# Nanobody design review: the LlaBIII specificity domain

The target was a bacterial Type ISP restriction-modification enzyme LlaBIII C-terminal specificity domain-containing protein.

Target sequence: MPYPTHTKTFIELVKLGGELRRIHLLESPSVEQYITQYPEDGSNIVEKPIYKHGNVYINDTQYFANVPEVAWTFYIGGYQPAQKWLKDRKDRALDFEDILHYQKIIVALTETNRIMQEIDTVLVEI

Starting nanobody, numbered sequentially rather than by an antibody scheme: QVQLVETGGGLVQPGGSLRLSCTASGFTFSDAPMNWVRQAPGKGLEWLSGINGGGDYTYYVDSVKGRFTISRDNAKNTLYLQMNSLQPDDTAVYFCARGPFLVINGRVYSDYWGQGTQVTVSS

Modelled complex:
């Protein structure tokens, strides 16, 4: 039943926290709602990752398209997972599973950002 | 069984407009990211545009940005592509596709494809 905003706020926080946990464990079906593309063929070798206008270039010709800037720049524990994951693979060719995994990372970061903004909204109303 | 059926192609003069439709069945349409892809005569497949399941994120290759608009009506299980300012080099078979568009080691990966609809831009 609707009582003061505090009670409704608490229920919303519990729900949002649960979804965030599932996303970070890659257990949520939502991480398979891929929003990025990998449209160019090539060596799949990671050189220096560069973000340009929604594209994350892994080398001169190949890129992940449709990467939200909020995902590219998102910080967890003092570093940016969307950037670090690629940098750690410098000079290595991404295989099929690596490419799918990166797409899941981008969805997870995008959804994490959205959920954290909803949590901030709920906390301001307290 | 998954089915994707494209309609709305045809012959149009340069500068003209067309609206493509893709009717989906056999899956929960609102859960699936969707794409438009085209193949010009004698060329490979080219990804053009994508949209997430909710329809609130849309994406375009630079060559069509500002001219083409992707949208979806989840109540009608239909994906759309509004194409404006068409030019002869837009002549191609246009496909709707479910899931991400990936090109890896000479192979194109996408979940399911329609049969395509021909768009011809000619004066």
């Amino acid at each position: 039943m609707p009582y003061p905003t505090h009670t409704k706020t608490f229920i919303e926080l519990v729900k949002l926290g649960g979804e965030l946990r599932r996303i970070h464990l890659l257990e949520s079906p939502s991480v398979e709602q891929y929003i990025t593309q990998y449209p160019e063929d090539g060596s799949n070798i990671v050189e220096k990752p560069i973000y340009k206008h929604g594209n994350v270039y892994i080398n001169d010709t190949q890129y992940f398209a449709n990467v939200p800037e909020v995902a590219w720049t998102f910080y967890i524990g003092g570093y940016q997972p969307a950037q670090k994951w690629l940098k750690d693979r410098k000079d290595r060719a991404l295989d099929f599973e690596d490419i799918l995994h990166y797409q899941k990372i981008i969805v997870a970061l995008t959804e994490t950002n959205r959920i954290m903004q909803e949590i901030d909204t709920v906390l301001v109303e307290i | 069984q998954v089915q994707l059926v494209e309609t709305g192609g045809g012959l149009v003069q340069p500068g003209g407009s067309l609206r493509l439709s893709c009717t989906a069945s056999g899956f929960t349409f609102s859960d699936a990211p969707m794409n438009w892809v085209r193949q010009a005569p004698g060329k490979g497949l080219e990804w053009l545009s994508g949209i997430n399941g909710g329809g609130d994120y849309t994406y375009y290759v630079d060559s069509v940005k500002g001219r083409f608009t992707i949208s979806r009506d989840n109540a009608k299980n239909t994906l759309y592509l509004q194409m404006n300012s068409l030019q002869p080099d837009d002549t191609a078979v246009y496909f709707c596709a479910r899931g991400p568009f990936l090109v890896i080691n000479g192979r194109v990966y996408s979940d399911y494809w329609g049969q395509g609809t021909q768009v011809t831009v000619s004066s």

All structures and binding changes described here were computed predictions, not measurements.

## 1. L102H

The replacement L102H, in CDR3, was predicted to impair binding severely. Leu102 had rested against the target's Tyr38, whereas the histidine candidate could not be placed on the target reliably. A polar ring probably suited this site less well than an aliphatic side chain. The starting design remained the current lead.

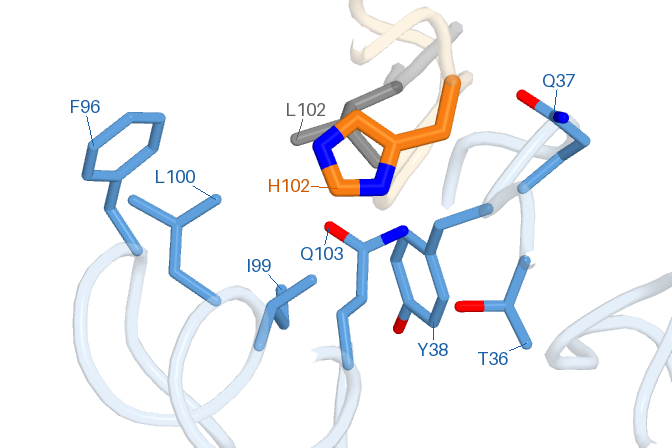
L102H laid onto the earlier pose, with the old side chain in gray, the new one in orange and target residues, including Tyr38, Phe96 and Ile99, in blue. Each close-up shows one of several predicted models, with close polar atoms joined by dashes; only those that persist from model to model count as bonds in the text.

## 2. F101E and N105R

With F101E and N105R together in CDR3, predicted affinity decreased sharply. Phe101 had lain against the target's Pro39 while its backbone hydrogen-bonded to Gln37 and Tyr38, and Asn105 had bonded to the target's Asp41 and Asn44. The candidate had no dependable binding geometry and was dropped. Either new charge could have disturbed the fit along this target loop, but their effects could not be separated.

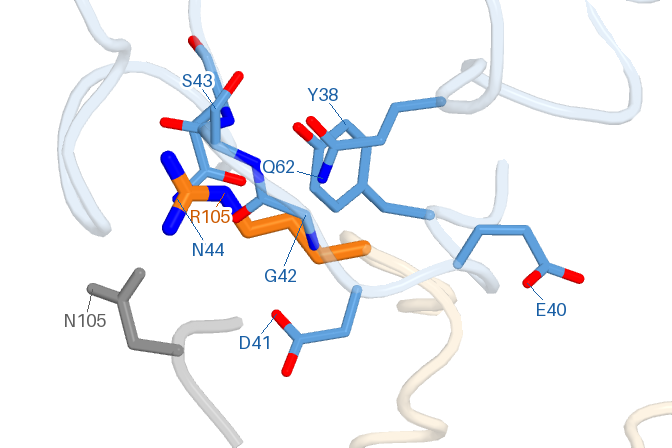
N105R laid onto the earlier pose, with target residues Glu40, Asp41 and Asn44.

## 3. Y59F

Y59F, in CDR2, left predicted binding essentially unchanged. Phenylalanine leaned on the target's Asn66 just as tyrosine had, which suggested that the ring mattered more than its hydroxyl at this stage. The current lead kept Tyr59.

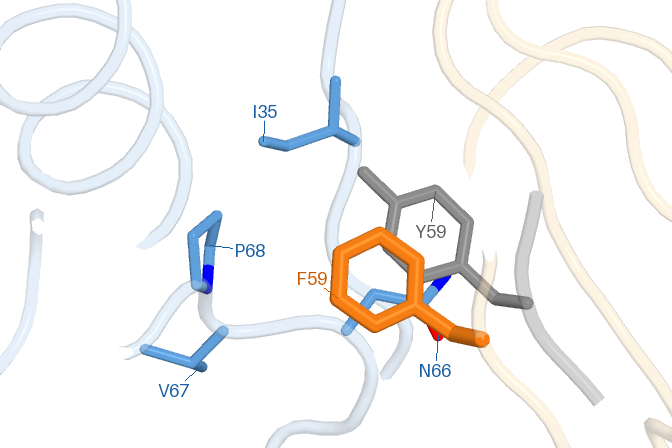
Y59F with target residues Ile35, Asn66 and Pro68.

## 4. P33T

The CDR1 candidate P33T was expected to bind about as well as the current lead. Pro33 had only grazed the target's Tyr34, and threonine added similarly faint contacts with Ile35, Gln37 and Asn66. Nearby, the binder's Phe101 exchanged its backbone hydrogen bond to Gln37 for a packing contact. Threonine seemed too short to engage this surface firmly and was not adopted.

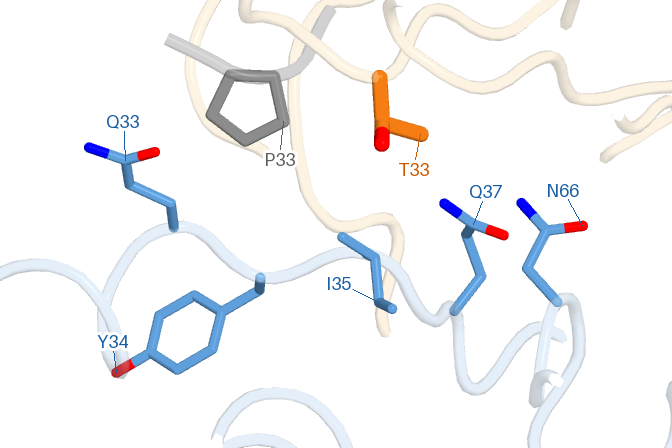
P33T with target residues Tyr34, Ile35, Gln37 and Asn66.

## 5. V103K

V103K, in CDR3, was predicted to improve binding and entered the current lead. Like valine, lysine made a main-chain hydrogen bond with the target's Tyr38 and lay against Pro39 and Asp41. The unchanged contacts did not explain the gain, although a positive charge near the target's acidic Glu40 and Asp41 was a plausible reason.

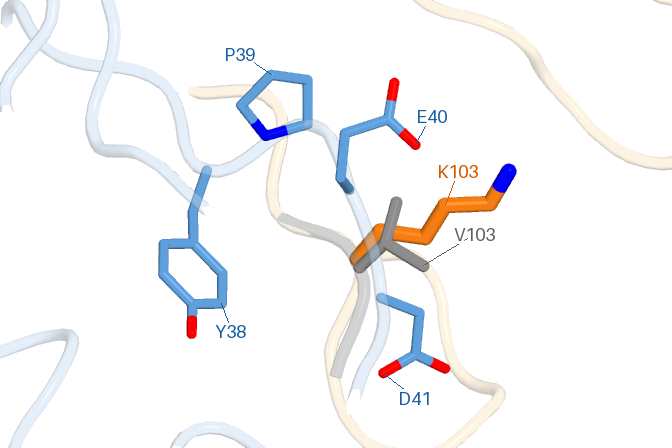
V103K with target residues Tyr38, Pro39, Glu40 and Asp41.

## 6. F101L

The CDR3 replacement F101L gave what was expected to be a much weaker binder, and it was discarded. Leucine still met the target's Gln37 and Pro39 and kept the main-chain bond with Tyr38, but the bond to Gln37 disappeared and the nanobody shifted. Its Leu102 and Ile104 left Tyr38, and its Asn105 lost the bond to Asn44. New contacts with the target's Tyr63, Ala65 and Phe96 did not compensate. The aromatic ring may have helped to seat the whole of CDR3.

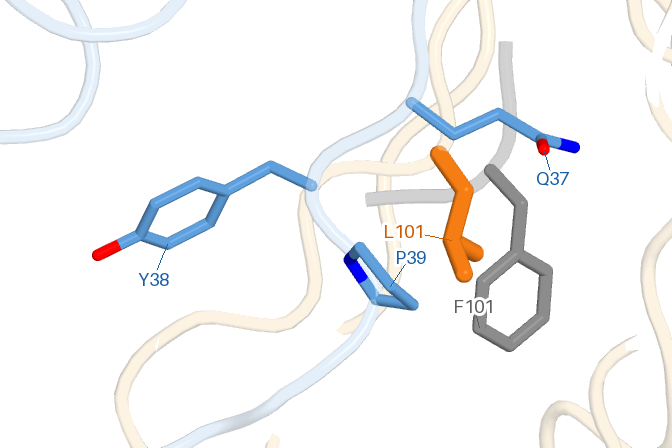
F101L with target residues Gln37, Tyr38 and Pro39.

## 7. T58I and I104F

When T58I in CDR2 was combined with I104F in CDR3, predicted affinity increased, and both were carried forward. Neither residue at position 58 touched the target consistently. Phe104 kept isoleucine's contacts with the target's Phe96 and Ile99, gave up Tyr38 and reached Asn44 and Asp95. The binder's Pro100, Phe101 and Leu102 gained packing against Leu100, Gln37 and Phe96 respectively, while its Asn35 and Phe101 lost hydrogen bonds to Gln37. Broader coverage by the ring was a possible explanation, but neither replacement was tested alone.

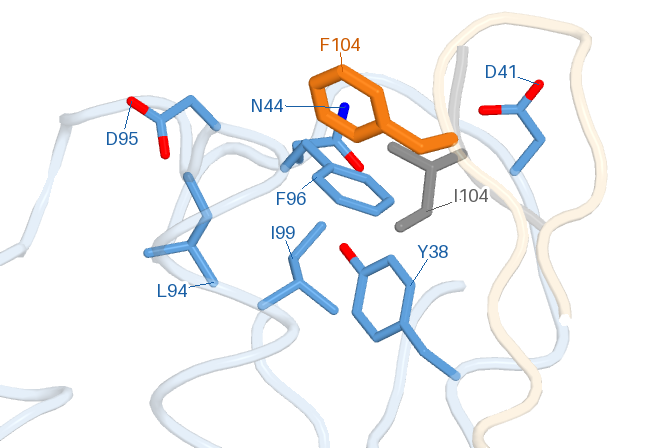
I104F with target residues Asn44, Asp95, Phe96 and Ile99.

## 8. Y57W

Y57W, in CDR2, made no appreciable difference to predicted affinity. Tryptophan preserved tyrosine's contacts with the target's Ile35 and Thr110 and extended to Pro68. The site apparently had room for a larger aromatic ring without rewarding it, so Tyr57 stayed.

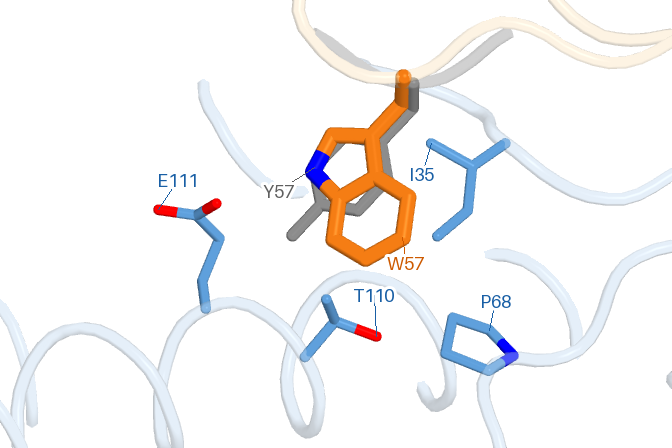
Y57W with target residues Ile35, Pro68 and Thr110.

## 9. Y57I and P100I

Together, Y57I in CDR2 and P100I in CDR3 were predicted to impair binding greatly, and neither was kept. Ile57 lost the hold that tyrosine had on the target's Ile35 and Thr110. Ile100 still met the target's Tyr34 but contacted Gln103 in place of Leu100. The nanobody moved, and its Phe101 no longer pressed against Gln37. Losing the aromatic ring, proline's rigidity or both could have been responsible.

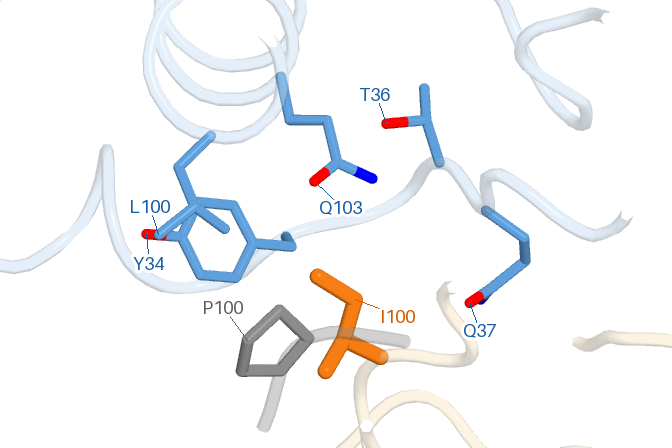
P100I with target residues Tyr34, Leu100 and Gln103.

## 10. P33L

The candidate carrying P33L in CDR1 was expected to be a stronger binder and became the current lead. Pro33 had by then rested on the target's Gln33 and Tyr34, whereas leucine spanned Tyr34, Ile35 and Gln37. The binder's Asp31 took up the Gln33 contact, its Asn35 regained the bond to Gln37 and its framework Trp47 met Pro39, although its Pro100 left Leu100. Leucine seemingly supplied the nonpolar reach that proline and threonine lacked.

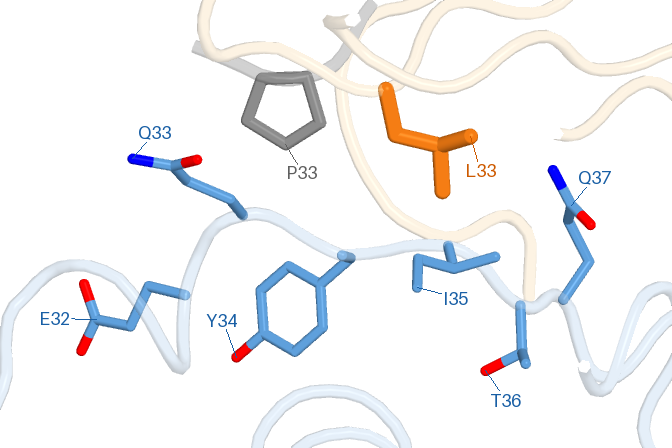
P33L with target residues Gln33, Tyr34, Ile35 and Gln37.

## 11. R107K

After R107K in CDR3, predicted affinity stayed about level. Both arginine and lysine merely brushed the target's Asp41, so this charge-preserving exchange at the rim probably had little to alter. Arg107 was retained.

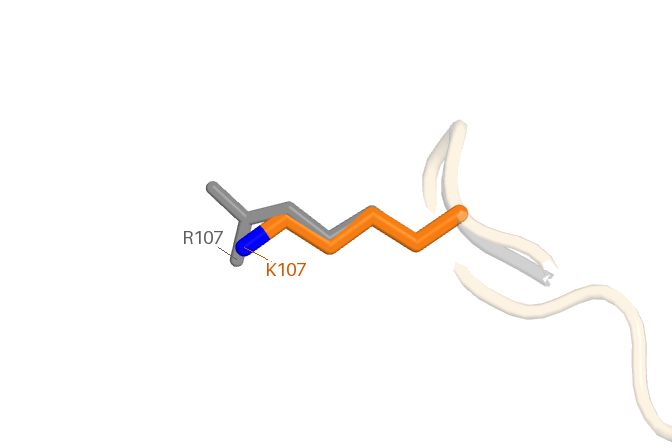
R107K, with no target residue close enough to be drawn.

## 12. F104R

F104R, in CDR3, was predicted to impair binding and was not taken forward. Arginine maintained the contacts with the target's Asn44, Asp95, Phe96 and Ile99 and even added a hydrogen bond to the backbone of Leu94. The binder's Lys103, however, lost contact with Glu40. The extra bond apparently could not make up for placing a charged group where an aromatic ring had covered nonpolar side chains.

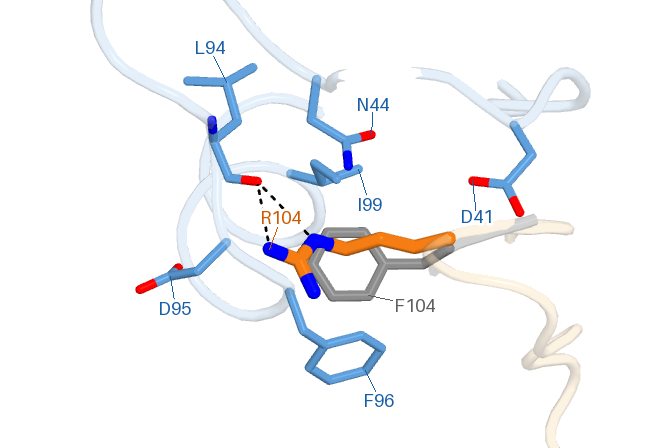
F104R with target residues Leu94, Asp95, Phe96 and Ile99.

## 13. L33Y

With L33Y in CDR1, predicted affinity decreased steeply. Tyrosine held on to the target's Ile35 and Gln37 but lost Tyr34. The binder's Tyr57 also lost a backbone hydrogen bond to Asn66, and its Phe101 switched from packing against Gln37 to bonding with it. The long, rigid ring probably fitted poorly where leucine had settled, and Leu33 stayed.

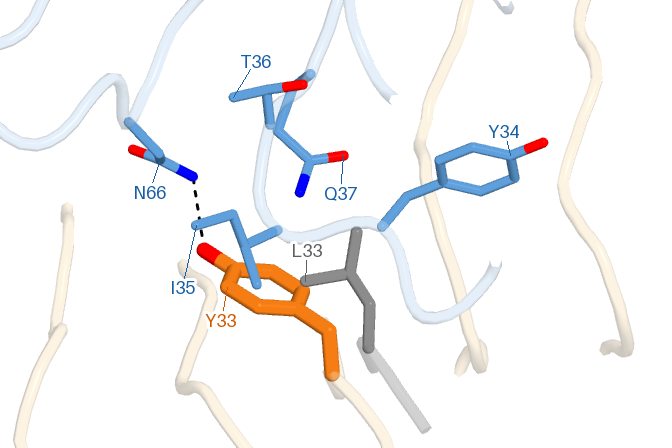
L33Y with target residues Tyr34, Ile35, Gln37 and Asn66.

## 14. L33W

The L33W candidate was expected to be a far weaker binder than the current lead and was set aside. Tryptophan retained the target's Tyr34 and Ile35 but not Gln37, and the contacts that the binder's Asp31, Asn35 and Trp47 had gained with leucine all disappeared. The series suggested a size window at position 33, with proline and threonine too small and the aromatics too bulky.

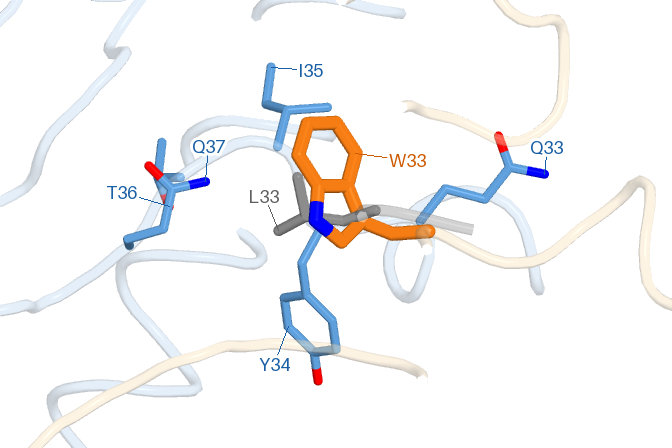
L33W with target residues Gln33, Tyr34, Ile35 and Gln37.

## 15. P100N

P100N, in CDR3, was predicted to impair binding substantially. Asparagine stayed against the target's Tyr34, as proline had, and added a hydrogen bond to Gln103. Yet the binder's Asp31, Leu33 and Asn52 lost their respective contacts with Gln33, Tyr34 and Ile35. Proline, which was kept, may have fixed a CDR3 shape that let the other loops reach the target.

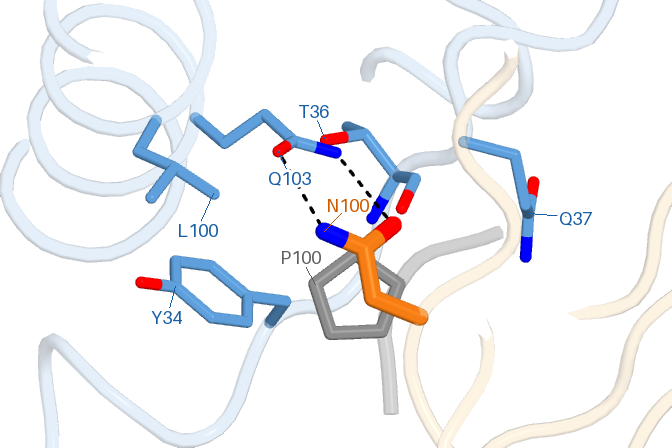
P100N with target residues Tyr34, Leu100 and Gln103.

## 16. L102I

L102I, in CDR3, increased predicted affinity and joined the current lead. Isoleucine touched the same target residues as leucine: Tyr38 and the helical Phe96, Ile99 and Leu100. The only addition was between the binder's Pro100 and the target's Gln103, so the contacts explained little. Branching closer to the backbone may have fitted this hydrophobic patch more snugly or steadied the loop.

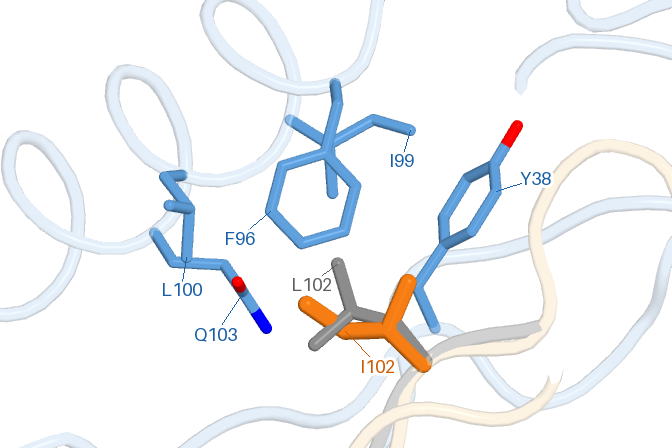
L102I with target residues Tyr38, Phe96, Ile99 and Leu100.

## 17. N35M

The CDR1 replacement N35M was expected to make a much weaker binder and was rejected. Asn35 had hydrogen-bonded to the target's Gln37, which methionine hardly reached, and the binder's Phe101 traded its packing on Gln37 for a backbone bond. A compact amide seemed the better partner for this glutamine. Because candidate 7 had advanced despite losing the Asn35 bond, methionine's length or nonpolar character probably contributed too.

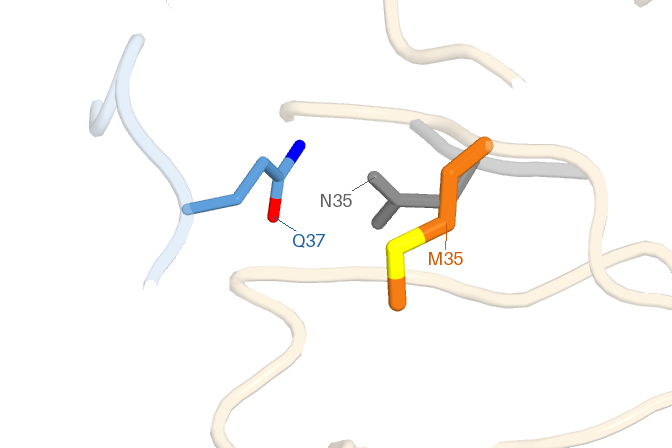
N35M with target residue Gln37.

## 18. I58T and F104I

I58T in CDR2 and F104I in CDR3 restored the starting residues, and predicted affinity decreased greatly. Position 58 only skimmed the target's Asn66 either way, and Ile104 met Asn44, Asp95, Phe96 and Ile99 as phenylalanine had. The losses lay elsewhere: the binder's Tyr57 no longer bonded to Asn66, and its Pro100 and Lys103 parted from Gln103 and Glu40. This supported keeping Ile58 and Phe104 as a pair, again without separating their contributions.

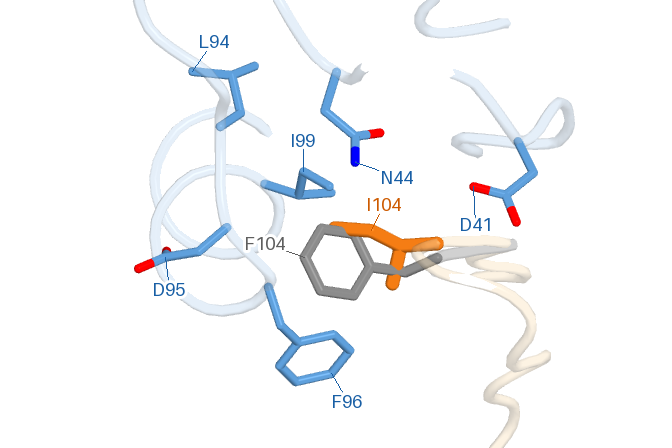
F104I with target residues Asn44, Asp95, Phe96 and Ile99.

## The final design

Candidate 16 was the best overall. It carried P33L, T58I, L102I, V103K and I104F and was predicted to bind far more strongly than the starting nanobody, with a confidently modelled interface.

Final sequence: QVQLVETGGGLVQPGGSLRLSCTASGFTFSDALMNWVRQAPGKGLEWLSGINGGGDYIYYVDSVKGRFTISRDNAKNTLYLQMNSLQPDDTAVYFCARGPFIKFNGRVYSDYWGQGTQVTVSS

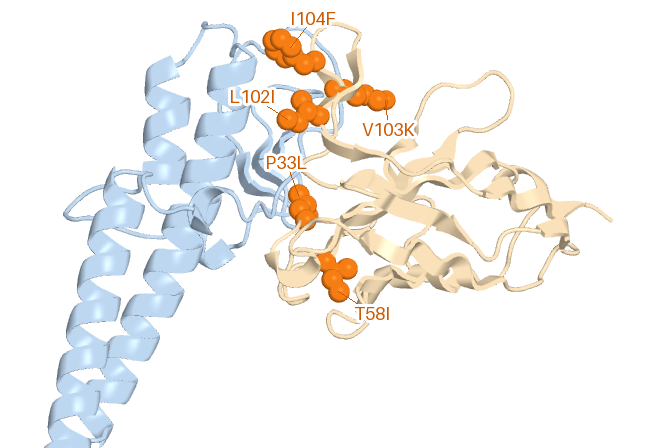
The final complex, with the target in pale blue, the binder in pale orange and the side chains that differ from the start as orange spheres.

## What this target wanted from a binder

The predictions favored a CDR3 whose backbone hydrogen-bonded along the target loop at Tyr38 and Asp41 while its side chains covered the hydrophobic patch of Tyr38, Phe96, Ile99 and Leu100. In the binder, that meant rigid proline at 100, an aromatic ring at 101, isoleucine at 102 and lysine at 103, beside the target's acidic residues. Phe104 was favored in company with Ile58, and Asn105 supplied a bond to the target's Asn44.

Outside CDR3, the preferred residues were a medium-sized aliphatic at 33, against the target's Tyr34 and Ile35, and asparagine at 35, facing Gln37. Binder positions 57 and 59 tolerated another aromatic, and 107 another positive residue, without predicted benefit.

The predictions argued against bulky aromatics at 33, methionine at 35, leucine at 101, histidine at 102 and arginine at 104, and against giving up Pro100. New hydrogen bonds at 100 and 104 came with lower predicted affinity, so shape and nonpolar fit appeared to matter more at those positions.